Replacements in a minibinder against an AAA family ATPase

Our target was an AAA family ATPase from Bacteroidota, or possibly one domain of it.

Target sequence: MTQRIIFIGGIHGVGKGTLSEKICATTGLIPLSASDLIKWHEVSPDGKNKKVDNILSTQERLLKGLKHTVHEDNAYLLDGHFCLLNKSNQPEKVPIETFVGIDPNIISVIVDDIAAIINRLKLRDGKEYDLNTLNEMQKLEVEYAKEISVQLNIPLIIIKNSDPKELIQLIIKRTAQ

Starting minibinder: MSEEERIERAHRESVRRSHREIQEILDSGEAGTPAGARRLEAKLDRYLSDGMAYLRAMREARAAQ

Every structure, and every verdict on whether binding rose, fell or held, came from computation rather than measurement.

The first trial made the replacement H11F in the binder's first helix, where H11 hydrogen-bonded to the backbone of target A25. The variant was a far poorer predicted binder, so the starting sequence remained the working design. The model could not place it reliably on the target, probably because a phenylalanine ring cannot form that hydrogen bond.

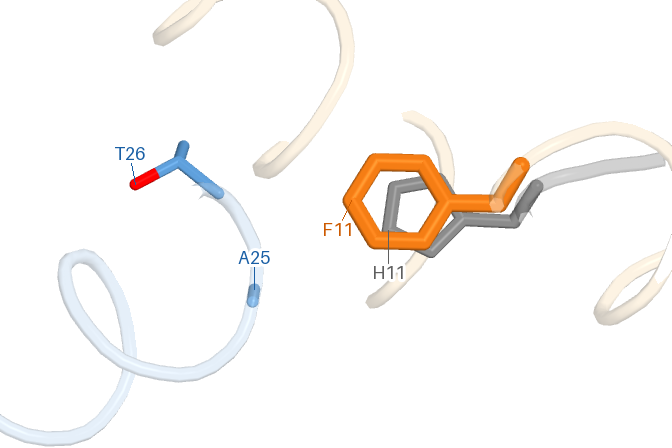
H11F is shown by target A25 and T26, with the old side chain gray, the new one orange and the target's residues blue. Here and below, any dashes link polar atoms that lie close in one sampled model; a bond that most other predictions lack is treated as absent in the text.

The second trial combined I22L, L26M, L48Y and Y54W. In the first helix, I22 touched target I172, and L26 touched Q169, I172 and K173. In the second, L48 nestled among target K22, T26, P164, K165 and I168, while Y54 lay against A25. Together the replacements were predicted to diminish binding. Three positions kept their partners, but Y48 lost target K22 and K165, and binder E41 and Y47 also lost some packing. Tyrosine may have fitted position 48 poorly, though it was not tested alone.

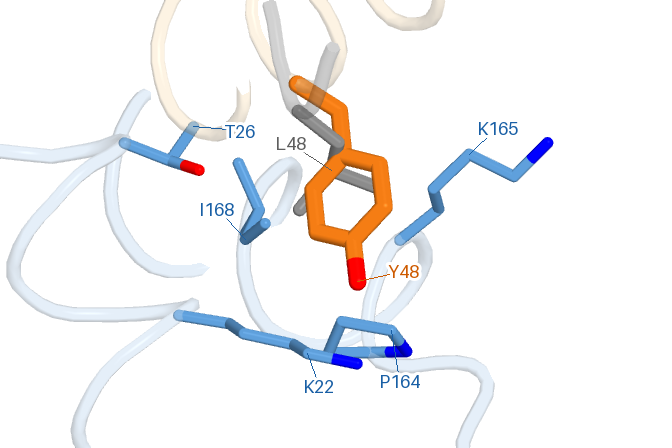
L48Y is shown among target K22, T26, P164, K165 and I168.

Next came H19A, Q23R, D45E and G51A. H19 rested on target I172 and T175 and hydrogen-bonded to Q177, while Q23 touched target I172 and Q177. D45 formed a salt bridge with target K165, and G51 grazed target A25 and T26. This variant was much less likely to bind, by the model. No dependable complex emerged. Removing the histidine ring or crowding position 51 could have contributed.

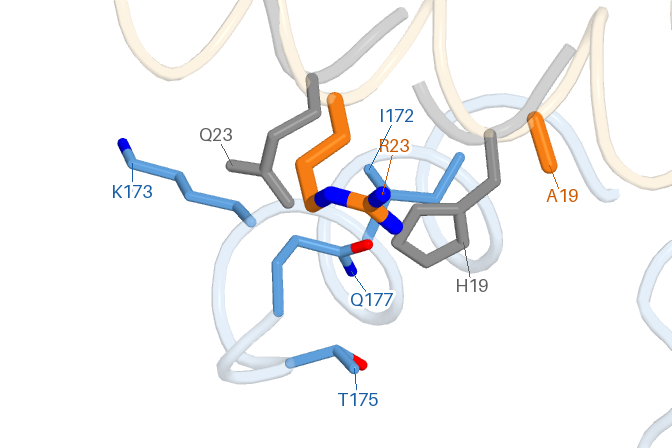
Q23R and H19A are overlaid on the earlier pose, near target I172, T175 and Q177.

The fourth trial changed the second helix with L40M, E41I, L48V and Y54F. L40 brushed target Q169, E41 paired with target K165, L48 sat in its cluster around target I168, and Y54 touched target A25. The set was predicted to be very harmful, and its position on the target was uncertain. Losing a salt bridge while shortening a well-packed leucine was a plausible cause.

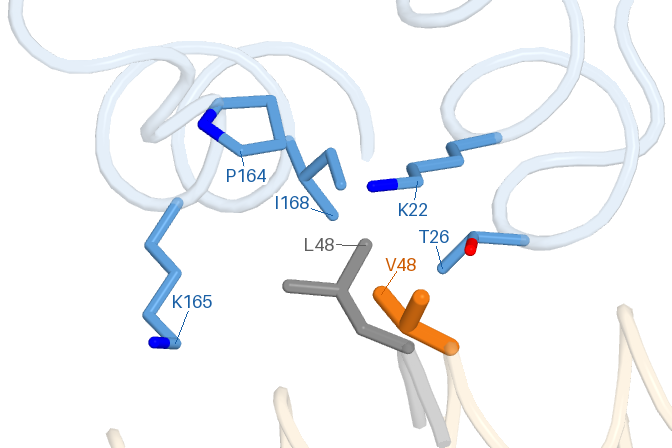
L48V is shown with target K22, T26, P164, K165 and I168.

The fifth trial, M52W, replaced a second-helix methionine that leaned on target K22. The result was a poorer predicted binder. Tryptophan kept that contact and reached target T18, but binder L44 lost target Q169. Perhaps the bulky ring shifted the helix, so that a contact gained here cost another further along.

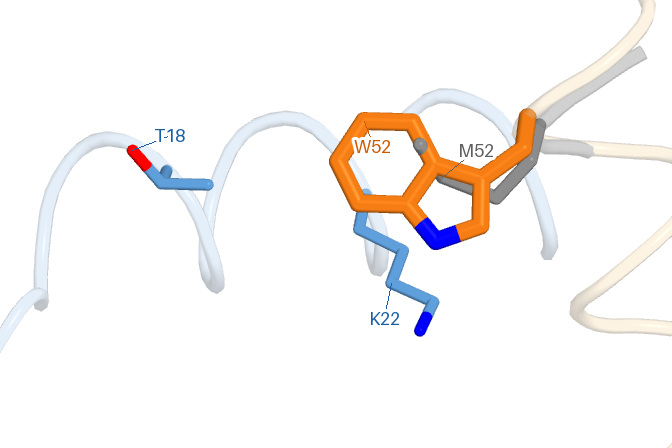
M52W is shown beside target T18 and K22.

Then came V15A, I22V, L26A and Y47E. V15 touched target T27, I22 and L26 both met target I172, and Y47 spanned target T26, T27, I168 and I172. These replacements were predicted to diminish binding sharply. The model found no convincing arrangement, perhaps because three nonpolar side chains shrank while a charge arrived beside the target's isoleucines.

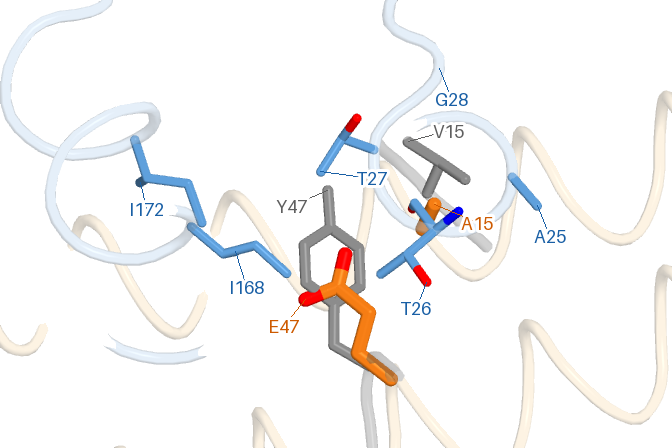
Y47E and V15A are overlaid on the earlier pose, near target T26, T27, I168 and I172.

The seventh trial was L44A, at a second-helix leucine lying against target K165, I168 and Q169. It gave a far poorer predicted binder, with no trustworthy placement. Alanine's methyl group was presumably too short to fill the space that leucine had occupied.

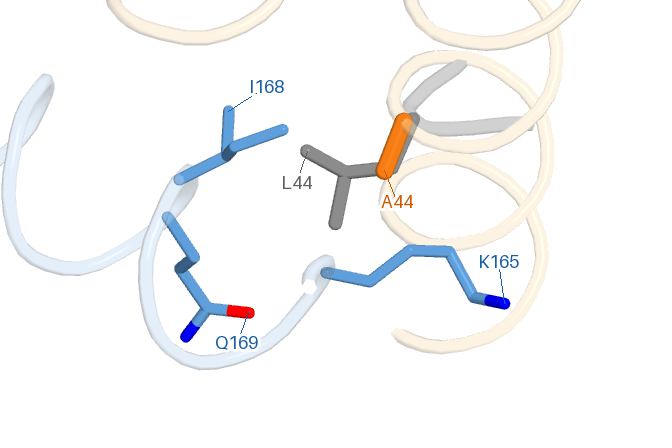
L44A is overlaid on the earlier pose, by target K165, I168 and Q169.

The eighth trial, still on the starting sequence, introduced H11Y, V15Y, M52Y and L55Y. On the target, H11 contacted A25, V15 met T27, M52 met K22, and L55 touched E21 and A25. By the model, this variant was far less likely to bind. Its contacts could not be established. Four large rings may have crowded this stretch of the target, although losing H11 might have been enough, as in the first trial.

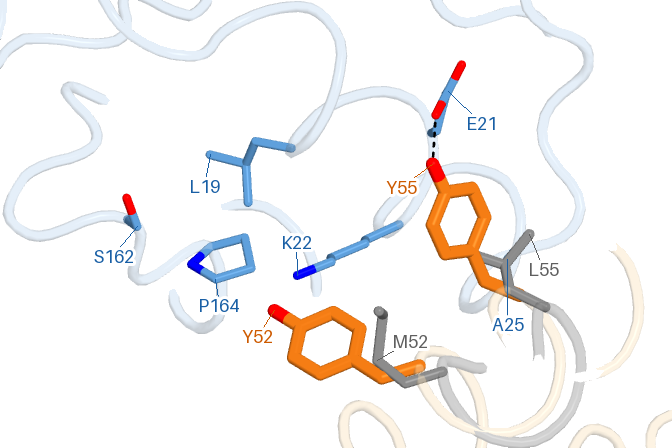
L55Y and M52Y are shown near target E21, K22 and A25.

The ninth trial made L40F, where the second-helix leucine only skimmed target Q169. The replacement was predicted to be very harmful, leaving no reliable complex. So faint a contact did not explain the result; possibly the ring disturbed the packing between the binder's own helices.

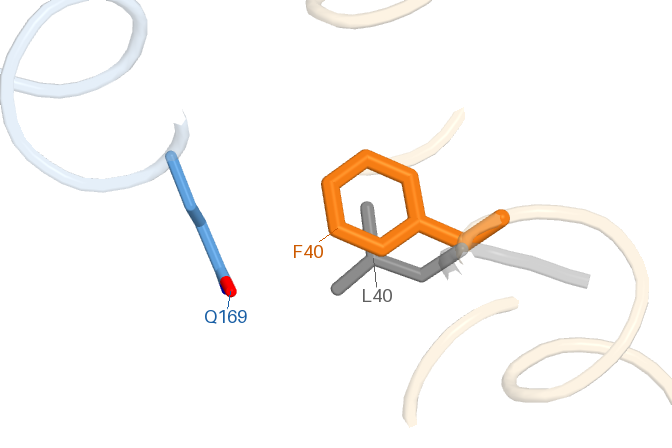
L40F is shown beside target Q169.

In the tenth trial, Q23D replaced the first-helix glutamine resting against target I172 and Q177. This was predicted to diminish binding. Aspartate only grazed target I172 and A176. Binder H19 gained a hydrogen bond to the backbone of target T27, but binder L44 and Y47 lost some packing. The shorter, charged side chain probably lacked glutamine's reach.

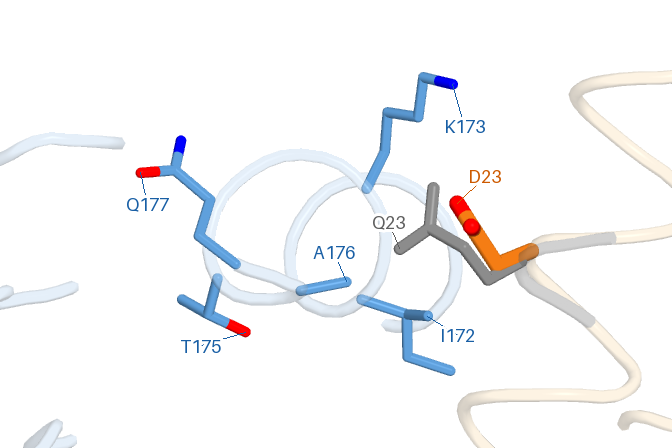
Q23D is shown near target I172, A176 and Q177.

The eleventh trial joined V15E, Q23L, L26W and R59Y. V15 touched target T27, Q23 and L26 flanked target I172, and R59 made a salt bridge with target E21. The variant was a much poorer predicted binder and could not be positioned with confidence. A partly buried charge, an oversized ring or the lost salt bridge might each have mattered.

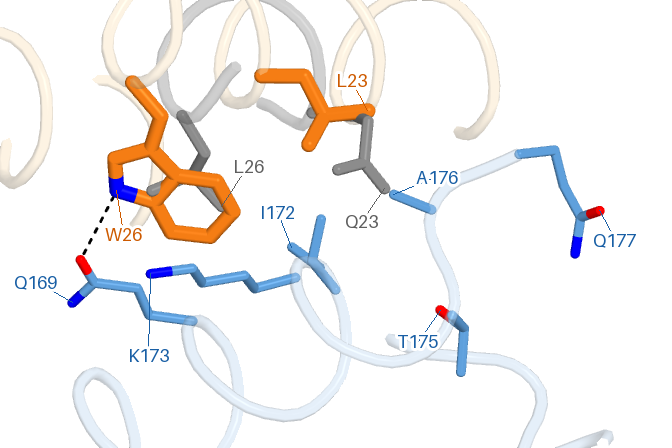
L26W and Q23L are shown by target Q169, I172, K173 and Q177.

The twelfth trial, L48H, changed only the leucine surrounded by target K22, T26, P164, K165 and I168. The model rated this variant far less likely to bind and offered no credible placement. That largely nonpolar niche seemed to want leucine's shape and greasiness, which also fitted the earlier combinations containing tyrosine or valine there.

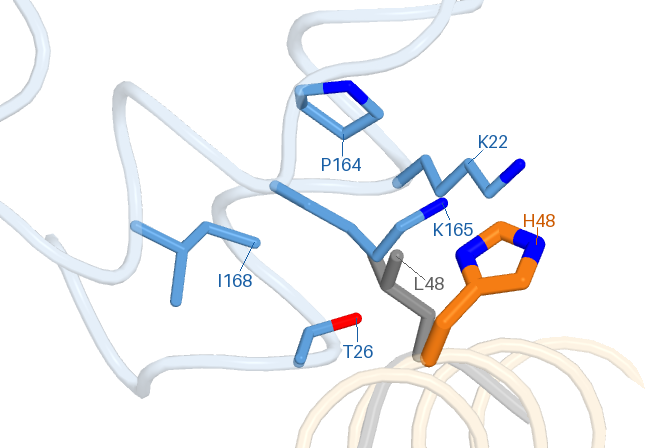
L48H is overlaid on the earlier pose, among target K22, T26, P164, K165 and I168.

Next were V15N, L26V, Y47W and L55A. On the target, V15 met T27, L26 met Q169, I172 and K173, Y47 covered T26, T27, I168 and I172, and L55 touched E21 and A25. The combination was predicted to diminish binding greatly. N15 hydrogen-bonded to the backbone of target T26, but V26 made no lasting contact, W47 lost target T27, and A55 hardly reached its partners. Binder I22 and L48 also lost packing. Apparently the new hydrogen bond could not repay those losses.

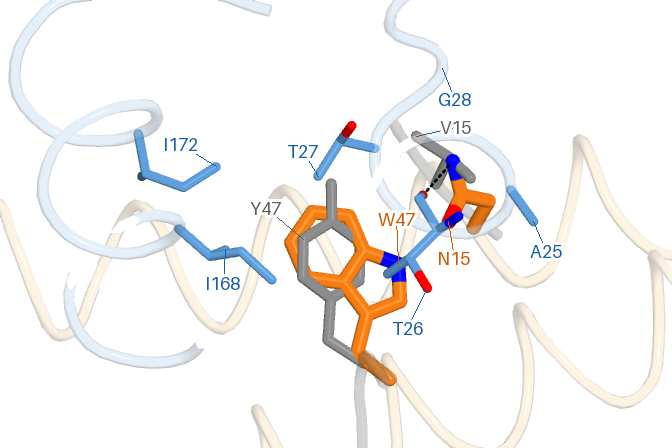
Y47W and V15N are shown by target T26, T27, I168 and I172.

The fourth replacement set aside in earlier combinations aside, the fourteenth trial tested I22L alone, at the first-helix isoleucine touching target I172. It was predicted to be harmless but offered no clear gain, so the starting sequence was still the working design. Leucine kept the contact, binder H19 gained a hydrogen bond to the backbone of target T27, and binder Y47 lost target T26, T27 and I168. A similarly sized nonpolar side chain seemed sufficient here.

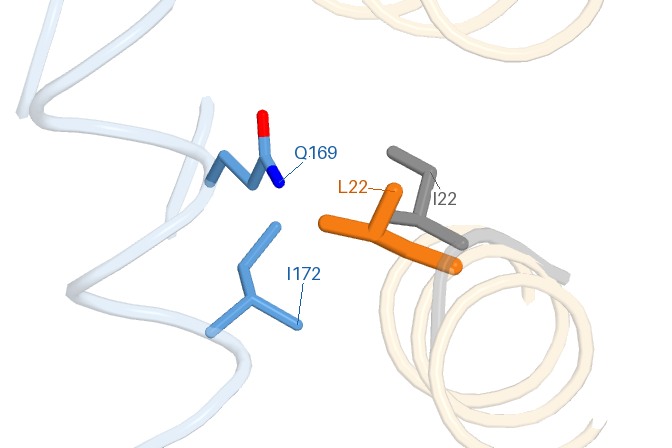
I22L is shown beside target Q169 and I172.

The fifteenth trial, M52D, returned to the methionine leaning on target K22. This variant was a better predicted binder and became the working design. Aspartate kept the packing and added a salt bridge to that lysine. Set beside the tryptophan result, this suggested that complementary charge mattered more here than bulk.

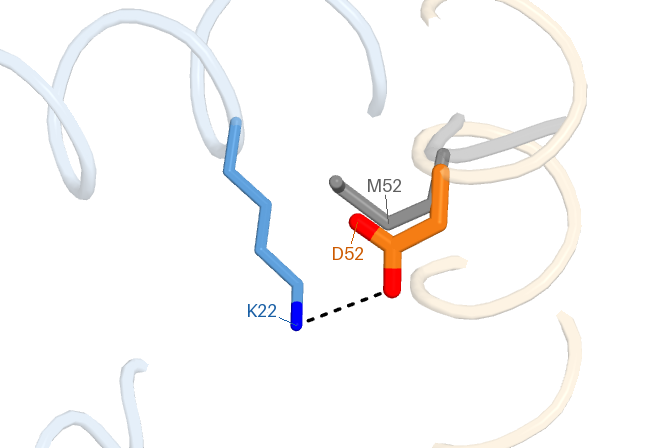
M52D is shown beside target K22.

The sixteenth trial added E8K, S18Q, E24A and D27R, all at first-helix residues with no persistent target contact. The set was predicted to boost binding and was kept. R27 hydrogen-bonded to the backbone of target T175, while the other three still made no lasting contact. Arginine's reach may have helped, but so might altered charge or helix stability, and no variant separated these effects.

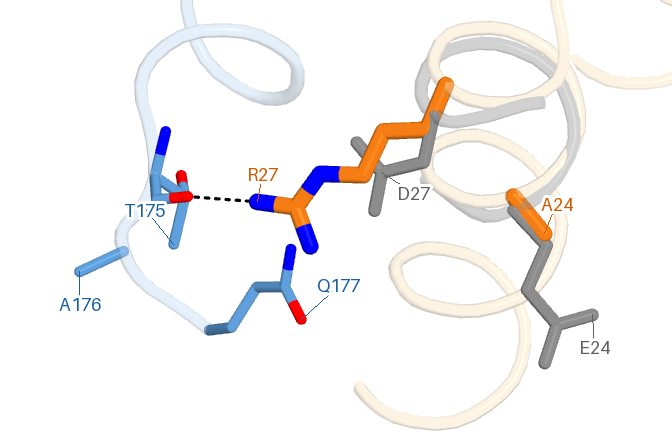
D27R and E24A are shown near target T175, A176 and Q177.

The best design overall therefore carried E8K, S18Q, E24A, D27R and M52D. It was a far better predicted binder than the start, with a confidently modelled interface.

Final sequence: MSEEERIKRAHRESVRRQHREIQAILRSGEAGTPAGARRLEAKLDRYLSDGDAYLRAMREARAAQ

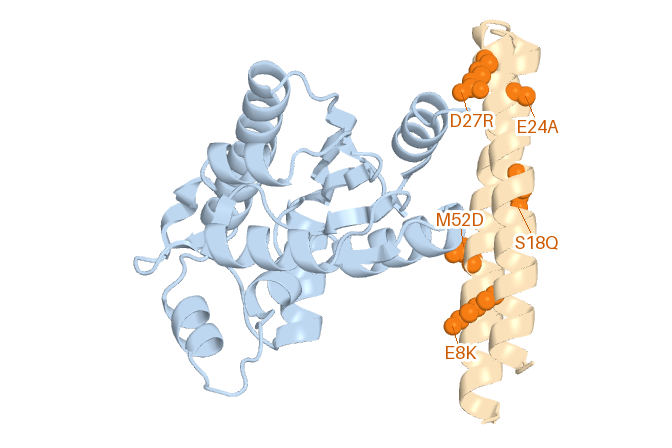
The whole final complex is shown with the target pale blue, the binder pale orange and the changed side chains as orange spheres.

So what did this target want from a binder? The predictions favored a nonpolar core over target T26, K165, I168 and I172, with leucines at binder positions 44 and 48 and isoleucine or leucine at 22. Binder V15, H19, L26, Y47, Y54 and L55 extended the packing, though they were only ever replaced in groups.

Around that core, the predictions favored polar partners: binder H11 for the backbone of target A25, Q23 and possibly R27 for the backbone around target T175, E41 and D45 for target K165, and D52 for target K22. They argued against shrinking L44, making position 48 polar, swapping Q23 for aspartate, or putting phenylalanine at 11 or 40 or tryptophan at 52.